# Side-chain substitutions in a minibinder against BWX54_00599

The target is the nucleoid-associated protein BWX54_00599, from the PVC group of bacteria. Its site comprises a methionine-rich N-terminal helix, a later helical stretch and loop residues that include the C-terminal tail.

Target sequence: MANFMKMMKQAADMQKNMAKAQEALAALELEHSAGGGAVRVTITGDGNITAIRLDPALVQGGDVEMLEDLLLTAVRGAQDQARETAATEMKKLTAGLNLPPGFGL

The starting design is a 75-residue minibinder with two helices: SMEGFVRALIRVIQALMAMFRQLMRENRAGIRASGDGRERREHRRNVRYLRRSLRFLRRFLAFARRVLRIFEPND

Predicted complex (target, then binder):
């Protein structure tokens, strides 16, 4: 029962840290680009895209297929970056957690 | 991978919840079966502690699943 109470205490402290991490991720802005910077996408740490920037030269060239390819690349890269950032924050949250034997991470 | 870590964490939380649910069932049965007021009171205390822990684990599981859903946009 003593180990059970310790675990409950750690879990309660973790709730506060989880709320802080969620707020920090929502406020964090990440940028990913494609085509040497011709397409740039800004995304929050919790996965919300907030800006897309295009080089006017890319648009004026009139190659819609290239534009679509670069946009898809930049959006996917931004999403991947957000995913990795959120997972890293989750890993930090669990670093000090003492799990019972046999529950390895 | 970071996605792999989050998936492993979800499995650990689920295993802990399953263990605590079994302990809760055992203590609830103990409340019904105890002829001793002291023993019955201990079982009730354990149920309270287990209920609180399961409530937290559900919230932690929900957070881990939200992080994982960033990886899987199918909801």
């Amino acid at each position: 029962m003593a180990n059970f109470m310790k675990m409950m205490k750690q879990a309660a402290d973790m709730q506060k840290n989880m709320a802080k991490a969620q707020e920090a991720l929502a406020a964090l802005e990440l940028e990913h680009s494609a085509g040497g910077g011709a397409v740039r996408v800004t995304i929050t740490g919790d996965g919300n895209i907030t800006a897309i920037r295009l080089d006017p030269a890319l648009v004026q060239g009139g190659d819609v297929e290239m534009l679509e390819d670069l946009l898809l690349t930049a959006v996917r890269g931004a999403q991947d970056q957000a995913r990795e950032t959120a997972a890293t924050e989750m890993k930090k949250l669990t670093a000090g957690l003492n799990l019972p034997p046999g529950f390895g991470l | 991978s970071m996605e792999g870590f989050v998936r492993a964490l979800i499995r650990v939380i689920q295993a802990l919840m399953a263990m605590f649910r079994q302990l809760m069932r055992e203590n609830r049965a103990g409340i019904r079966a105890s002829g001793d007021g002291r023993e019955r009171r201990e079982h009730r205390r354990n149920v309270r502690y287990l209920r609180r822990s399961l409530r937290f684990l559900r919230r932690f599981l929900a957070f881990a699943r939200r992080v994982l859903r960033i990886f899987e946009p199918n909801d």

Every structure and binding outcome here comes from computation rather than experiment. Each trial alters the running best, and only improvements are carried forward.

## Trial 1: F60H

By the model's reckoning, F60H, in binder helix 2, gives a weaker binder than the start. Histidine is more polar than phenylalanine, but neither design can be placed reliably on the target, so contacts cannot explain the loss.

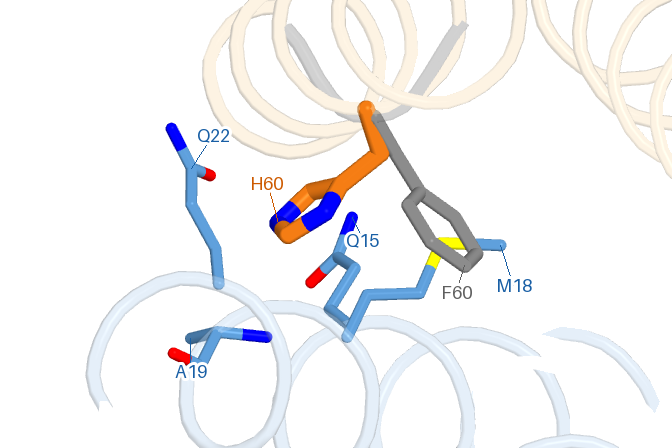
F60H near target Q15, M18, A19 and Q22, with the old binder laid onto the new pose (old side chain gray, new orange, target residues blue). Here and below, any dashes link polar atoms that lie close in one sampled model; the text counts only contacts that most of the models share.

## Trial 2: V12L

Predicted affinity is compromised by V12L, in helix 1. Leucine adds a carbon to the side chain, but the binding geometry remains too uncertain to suggest a cause.

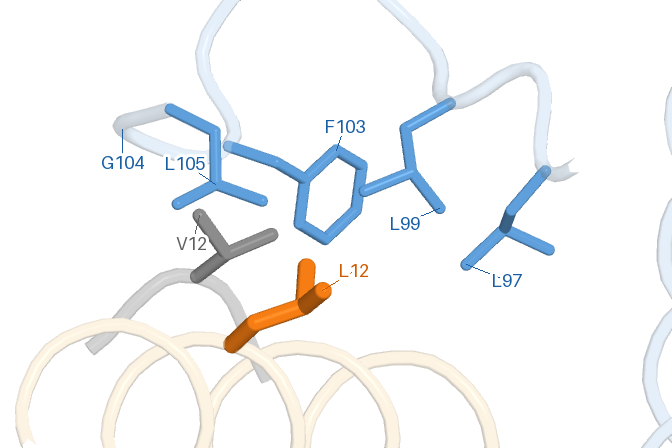
V12L near target L97, L99, F103 and L105.

## Trial 3: V67L

With V67L, in helix 2, the binder is expected to hold far more tightly than the start. The complex now has a credible arrangement, with leucine against target Q22 and M90. Its longer reach may help seat this end of the helix in this sequence. The variant becomes the running best.

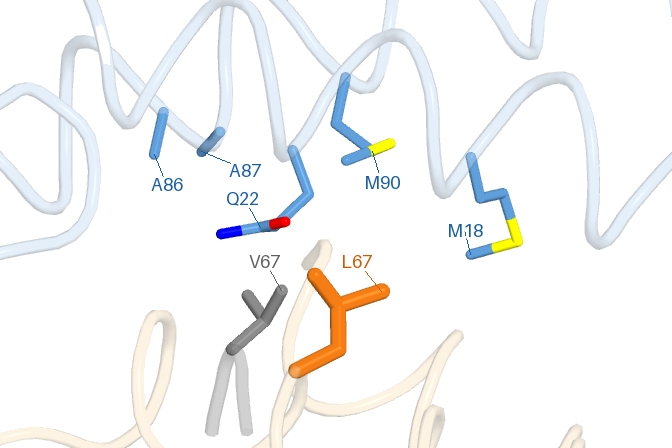
V67L near target M18, Q22 and M90.

## Trial 4: L16M and F20A

For L16M and F20A, both in helix 1, the computed change in binding is an increase. Binder L16 touched target M7, whereas the longer, flexible methionine also reaches M8 and A11. Alanine at 20 keeps target F4 but gives up M8.

Elsewhere, binder M19, L23 and Y49 gain target M7, M1 and F4 respectively, while binder E72 loses a backbone hydrogen bond to target R83. Removing the ring may let the helices settle closer, though neither substitution is tested alone. Both are carried forward.

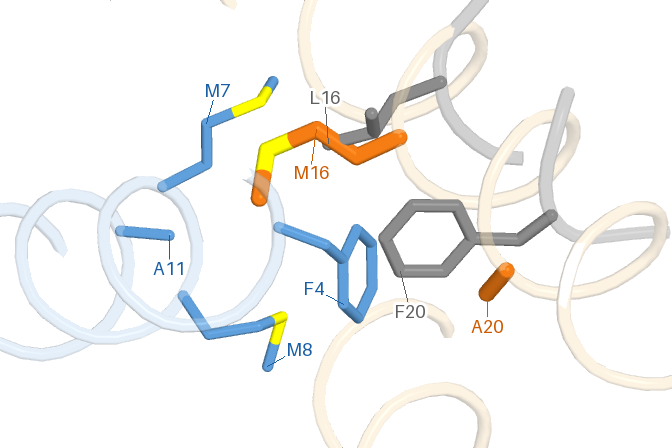
L16M and F20A near target F4, M7, M8 and A11.

## Trial 5: V12M

The V12M variant's modelled engagement with the target remains about steady. Valine lies against L99, P100, F103 and L105 in the target's tail, and methionine keeps all but L105. Binder F5 shifts from target M14 to M18, and binder L9 also loses M14. Extra length brings no evident benefit, so valine stays.

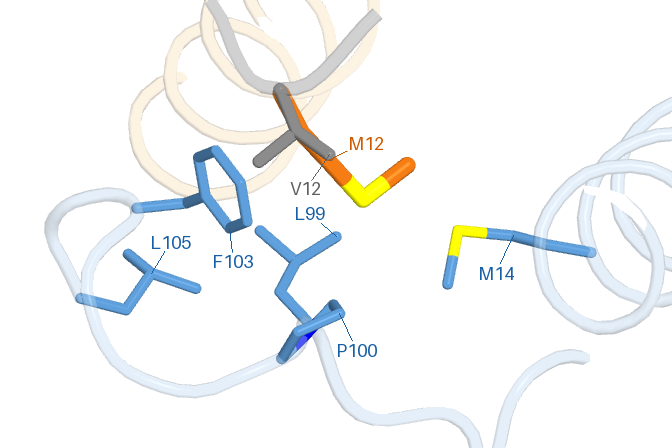
V12M near target L99, P100, F103 and L105.

## Trial 6: L9Y and L57F

With L9Y in helix 1 and L57F in helix 2, predicted affinity is lower than that of the running best. Tyrosine keeps leucine's contacts with target M14, M18 and L99 and adds hydrogen bonds to Q15 and the A11 backbone. Phenylalanine at 57 retains target M8 and adds F4.

However, binder M16 loses target A11, and binder L23 and Y49 lose target M1. The larger rings may disturb neighboring packing enough to outweigh the new contacts.

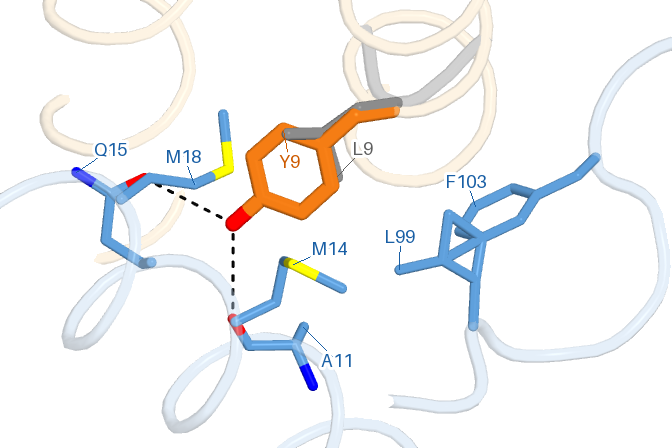
L9Y near target A11, M14, Q15 and M18.

## Trial 7: M2F, M19Y, I70L and E72K

The model rates the combination of M2F, M19Y, I70L and E72K a weaker binder. In helix 1, position 2 trades target A87 for T94, and position 19 loses target F103. Binder I70 rested on target D46, which leucine only grazes, while loop position 72 stays marginal with either charge. Poorer packing is a plausible cause, but no single substitution can be blamed.

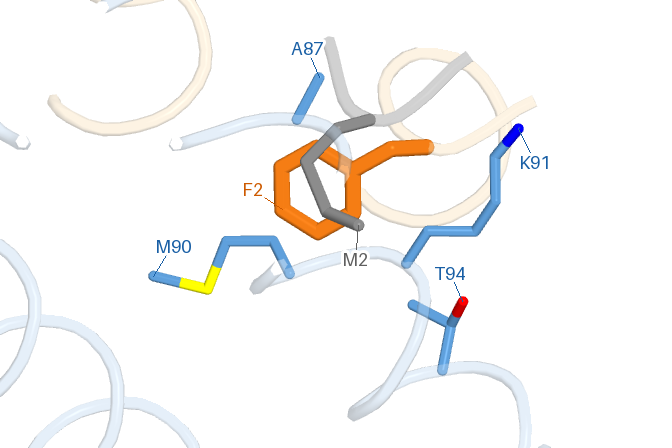
M2F near target A87, M90, K91 and T94.

## Trial 8: S53E

Computed affinity is essentially unaltered by S53E, in helix 2. Serine touches target F4 and M8, and glutamate keeps only M8. Its flexible chain may let the charge point away from this nonpolar patch. Serine stays.

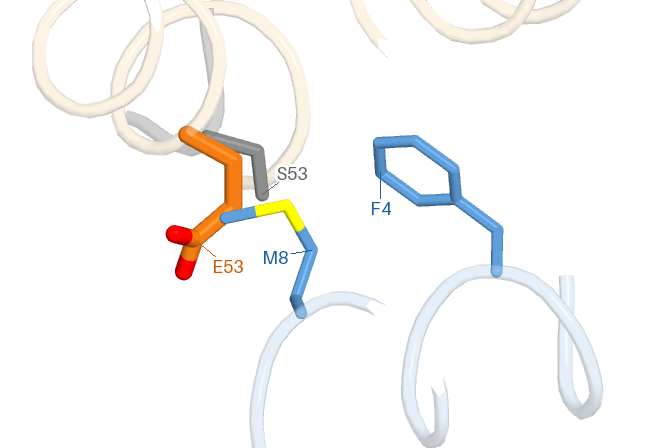
S53E near target F4 and M8.

## Trial 9: S53Y, F56N, F60H and I70R

Together, S53Y, F56N, F60H and I70R, all in helix 2, are predicted to make binding far looser. Previously, binder F56 covered target M8, A11, A12 and Q15, and binder F60 covered A11, M14 and Q15. The variant has no dependable placement, so its contacts are unknown. Making both phenylalanines polar probably removes central hydrophobic packing, although bulk at 53 or charge at 70 could contribute.

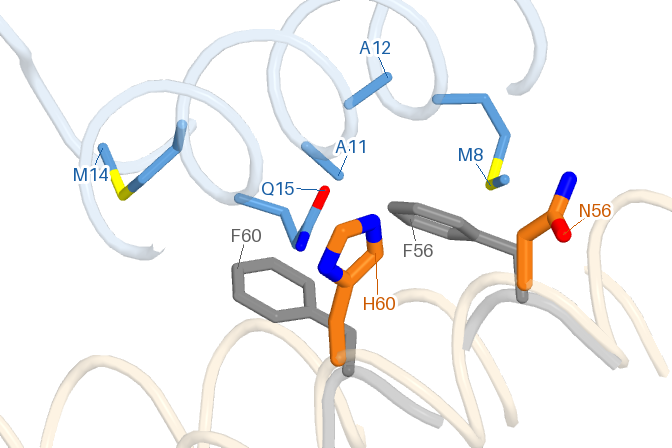
F60H and F56N near target M8, A11, A12, M14 and Q15, with the variant laid onto the earlier design's pose.

## Trial 10: Y49I and S53L

Y49I with S53L, in helix 2, brings a decrease in modelled binding. Tyrosine spanned target M1, F4 and M5, while the shorter isoleucine only brushes M5. Leucine at 53 keeps target M8 but exchanges F4 for M5, and binder L23 loses target M1. Both positions thus release target F4, which may account for the decline.

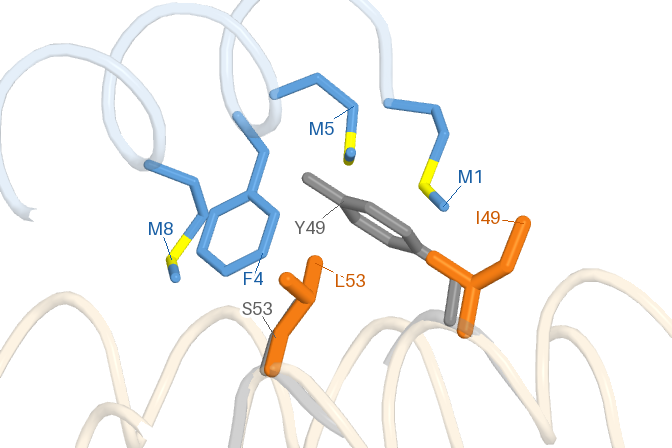
S53L and Y49I near target M1, F4, M5 and M8.

## Trial 11: V12A

With V12A, engagement is expected to hold roughly steady. Of valine's partners in the target's tail, alanine retains only F103, suggesting that broad coverage there adds little. This leaves the earlier loss with leucine unexplained. Valine again stays.

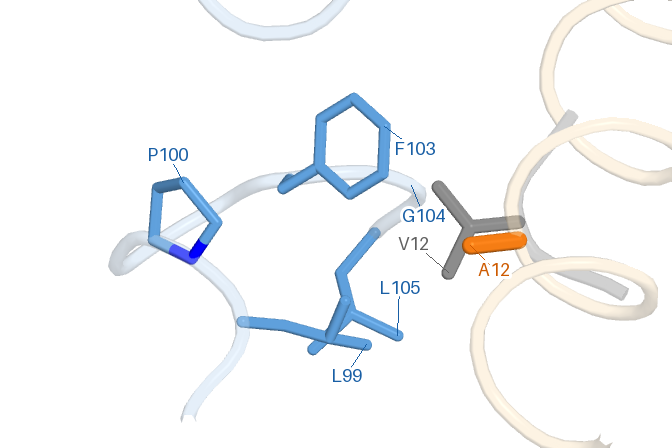
V12A near target L99, P100, F103 and L105.

## Trial 12: H43R, R45E, Y49E and F63Q

After H43R, R45E, Y49E and F63Q, all in helix 2, computed affinity seems about the same. Positions 43 and 45 make no lasting target contact before or after, and glutamate at 49 loses target F4. Binder F63 lay against target M18, A19 and Q22; glutamine gives up M18 but hydrogen-bonds to Q15 and Q22. Polar gains may offset lost packing. None of these substitutions is kept.

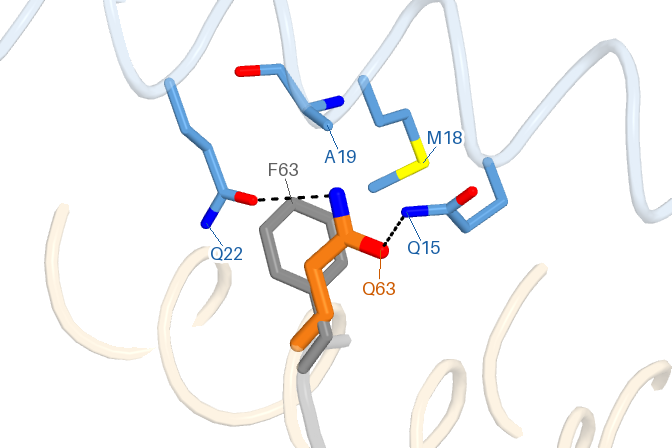
F63Q near target Q15, M18, A19 and Q22.

## Trial 13: F63L, L67V, E72M and D75N

By the model's estimate, F63L, L67V, E72M and D75N together make a stronger binder. Leucine at 63 preserves the ring's contacts with target M18, A19 and Q22. Valine at 67 keeps target Q22 and M90 and adds M18. In the binder's terminal loop, M72 and N75 replace two negative charges but only skim target R83.

Valine's return is instructive, since leucine was strongly favored in trial 3. Perhaps a smaller neighbor at 63 lets valine fit, though the contacts do not establish the cause. All four are carried forward.

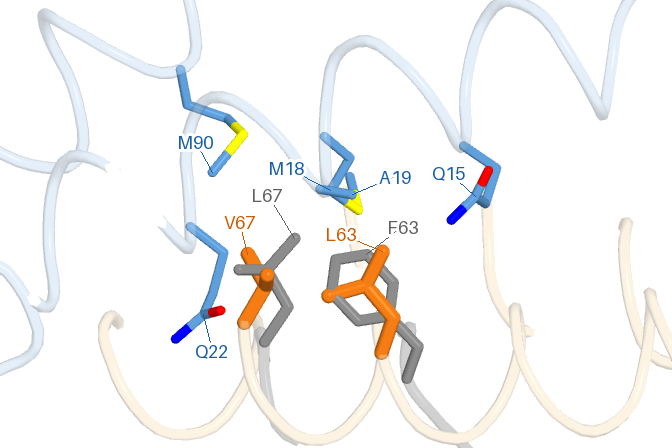
F63L and L67V near target M18, A19, Q22 and M90.

## Trial 14: F60G

F60G compromises predicted affinity. Phenylalanine covered target A11, M14 and Q15, whereas glycine scarcely reaches Q15. Binder F56 also loses target A11, and binder V67 loses target M90. Together with F60H, this suggests that the position needs a large nonpolar side chain; glycine may also destabilize the helix.

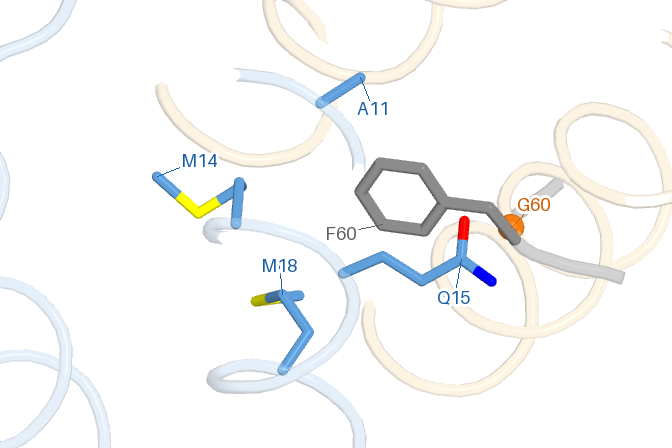
F60G near target A11, M14, Q15 and M18.

## Trial 15: A20W

With A20W, modelled engagement fades sharply. Alanine sat against target F4, and the tryptophan variant cannot be docked with confidence. Its large ring probably finds no room, consistent with the improvement when F20A accompanied L16M.

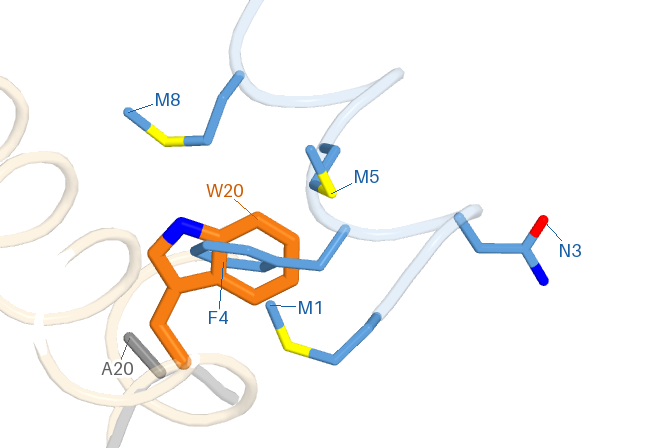
A20W near target M1, F4, M5 and M8, with the variant laid onto the earlier design's pose.

## Trial 16: M19V, N46L, Y49E and M72E

The variant with M19V, N46L, Y49E and M72E is predicted to bind on par with the running best. Valine at 19 keeps target F4 but loses M7, and position 46 still meets target M1. Glutamate at 49 retains only a slight touch of target M5, and position 72 remains peripheral. New contacts from binder V12 to target P100 and binder L63 to target Q15 may compensate. The running best is unchanged.

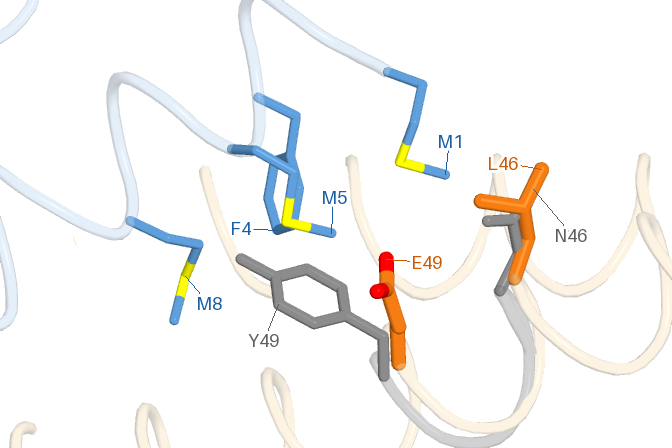
Y49E and N46L near target M1, F4, M5 and M8.

## Trial 17: L63A and F71Y

With L63A and F71Y, in helix 2, expected affinity is far lower. Alanine loses target A19 and Q22 and hardly reaches M18. Tyrosine at 71 keeps target A86 but loses A87, while binder L9 and I70 lose target M18 and D46 respectively. A gap at 63, a hydroxyl on a nonpolar patch, or both could be responsible.

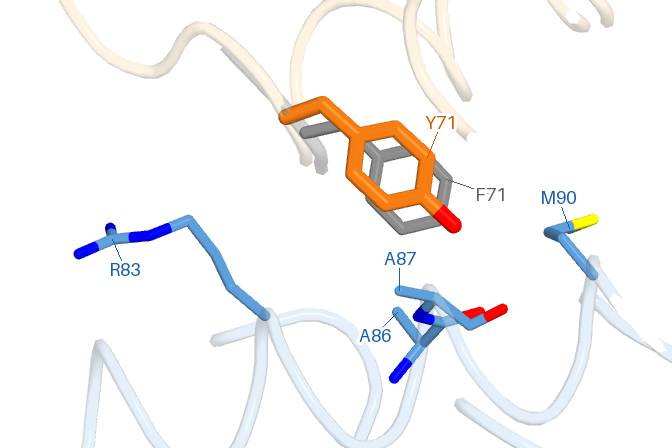
F71Y near target R83, A86, A87 and M90.

## The final design

The overall best comes from trial 13: SMEGFVRALIRVIQAMMAMARQLMRENRAGIRASGDGRERREHRRNVRYLRRSLRFLRRFLALARRVLRIFMPNN

It differs from the start by L16M, F20A, F63L, E72M and D75N, has a confidently modelled interface, and is predicted to bind far better.

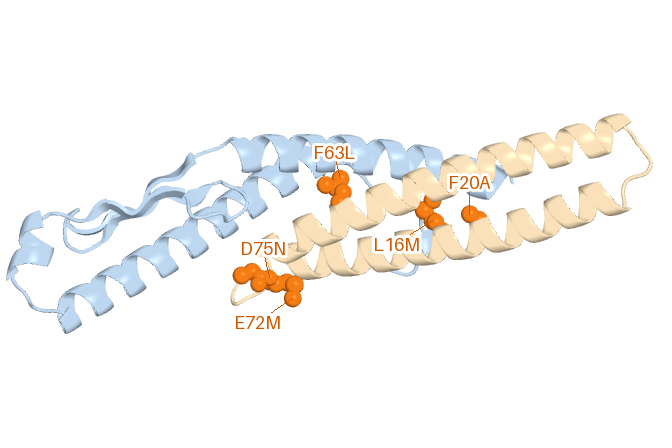
The final complex, with the target pale blue, the binder pale orange and side chains that differ from the start as orange spheres.

## What this target wants from a binder

The predictions favor a largely nonpolar face along the target's N-terminal helix. Binder F56 and F60 supply aromatic rings at its center, with the clearest evidence for F60. Flexible M16 paired with small A20 suits the patch around target F4, M7 and M8. Farther along, medium-sized aliphatic residues at binder 63 and 67, best chosen together, cover target M18 and Q22, while binder I70 meets target D46 and binder F71 meets target A86 and A87.

Binder position 12 tolerates alanine or methionine, and 49 and 53 can accept glutamate, without predicted gain. The predictions disfavor bulk at 20 and polar or tiny residues at 60. Grouped substitutions also caution against rings at 9 and 57, and against alanine at 63 with tyrosine at 71. Overall, they favor close hydrophobic fit over added bulk or extra hydrogen bonds.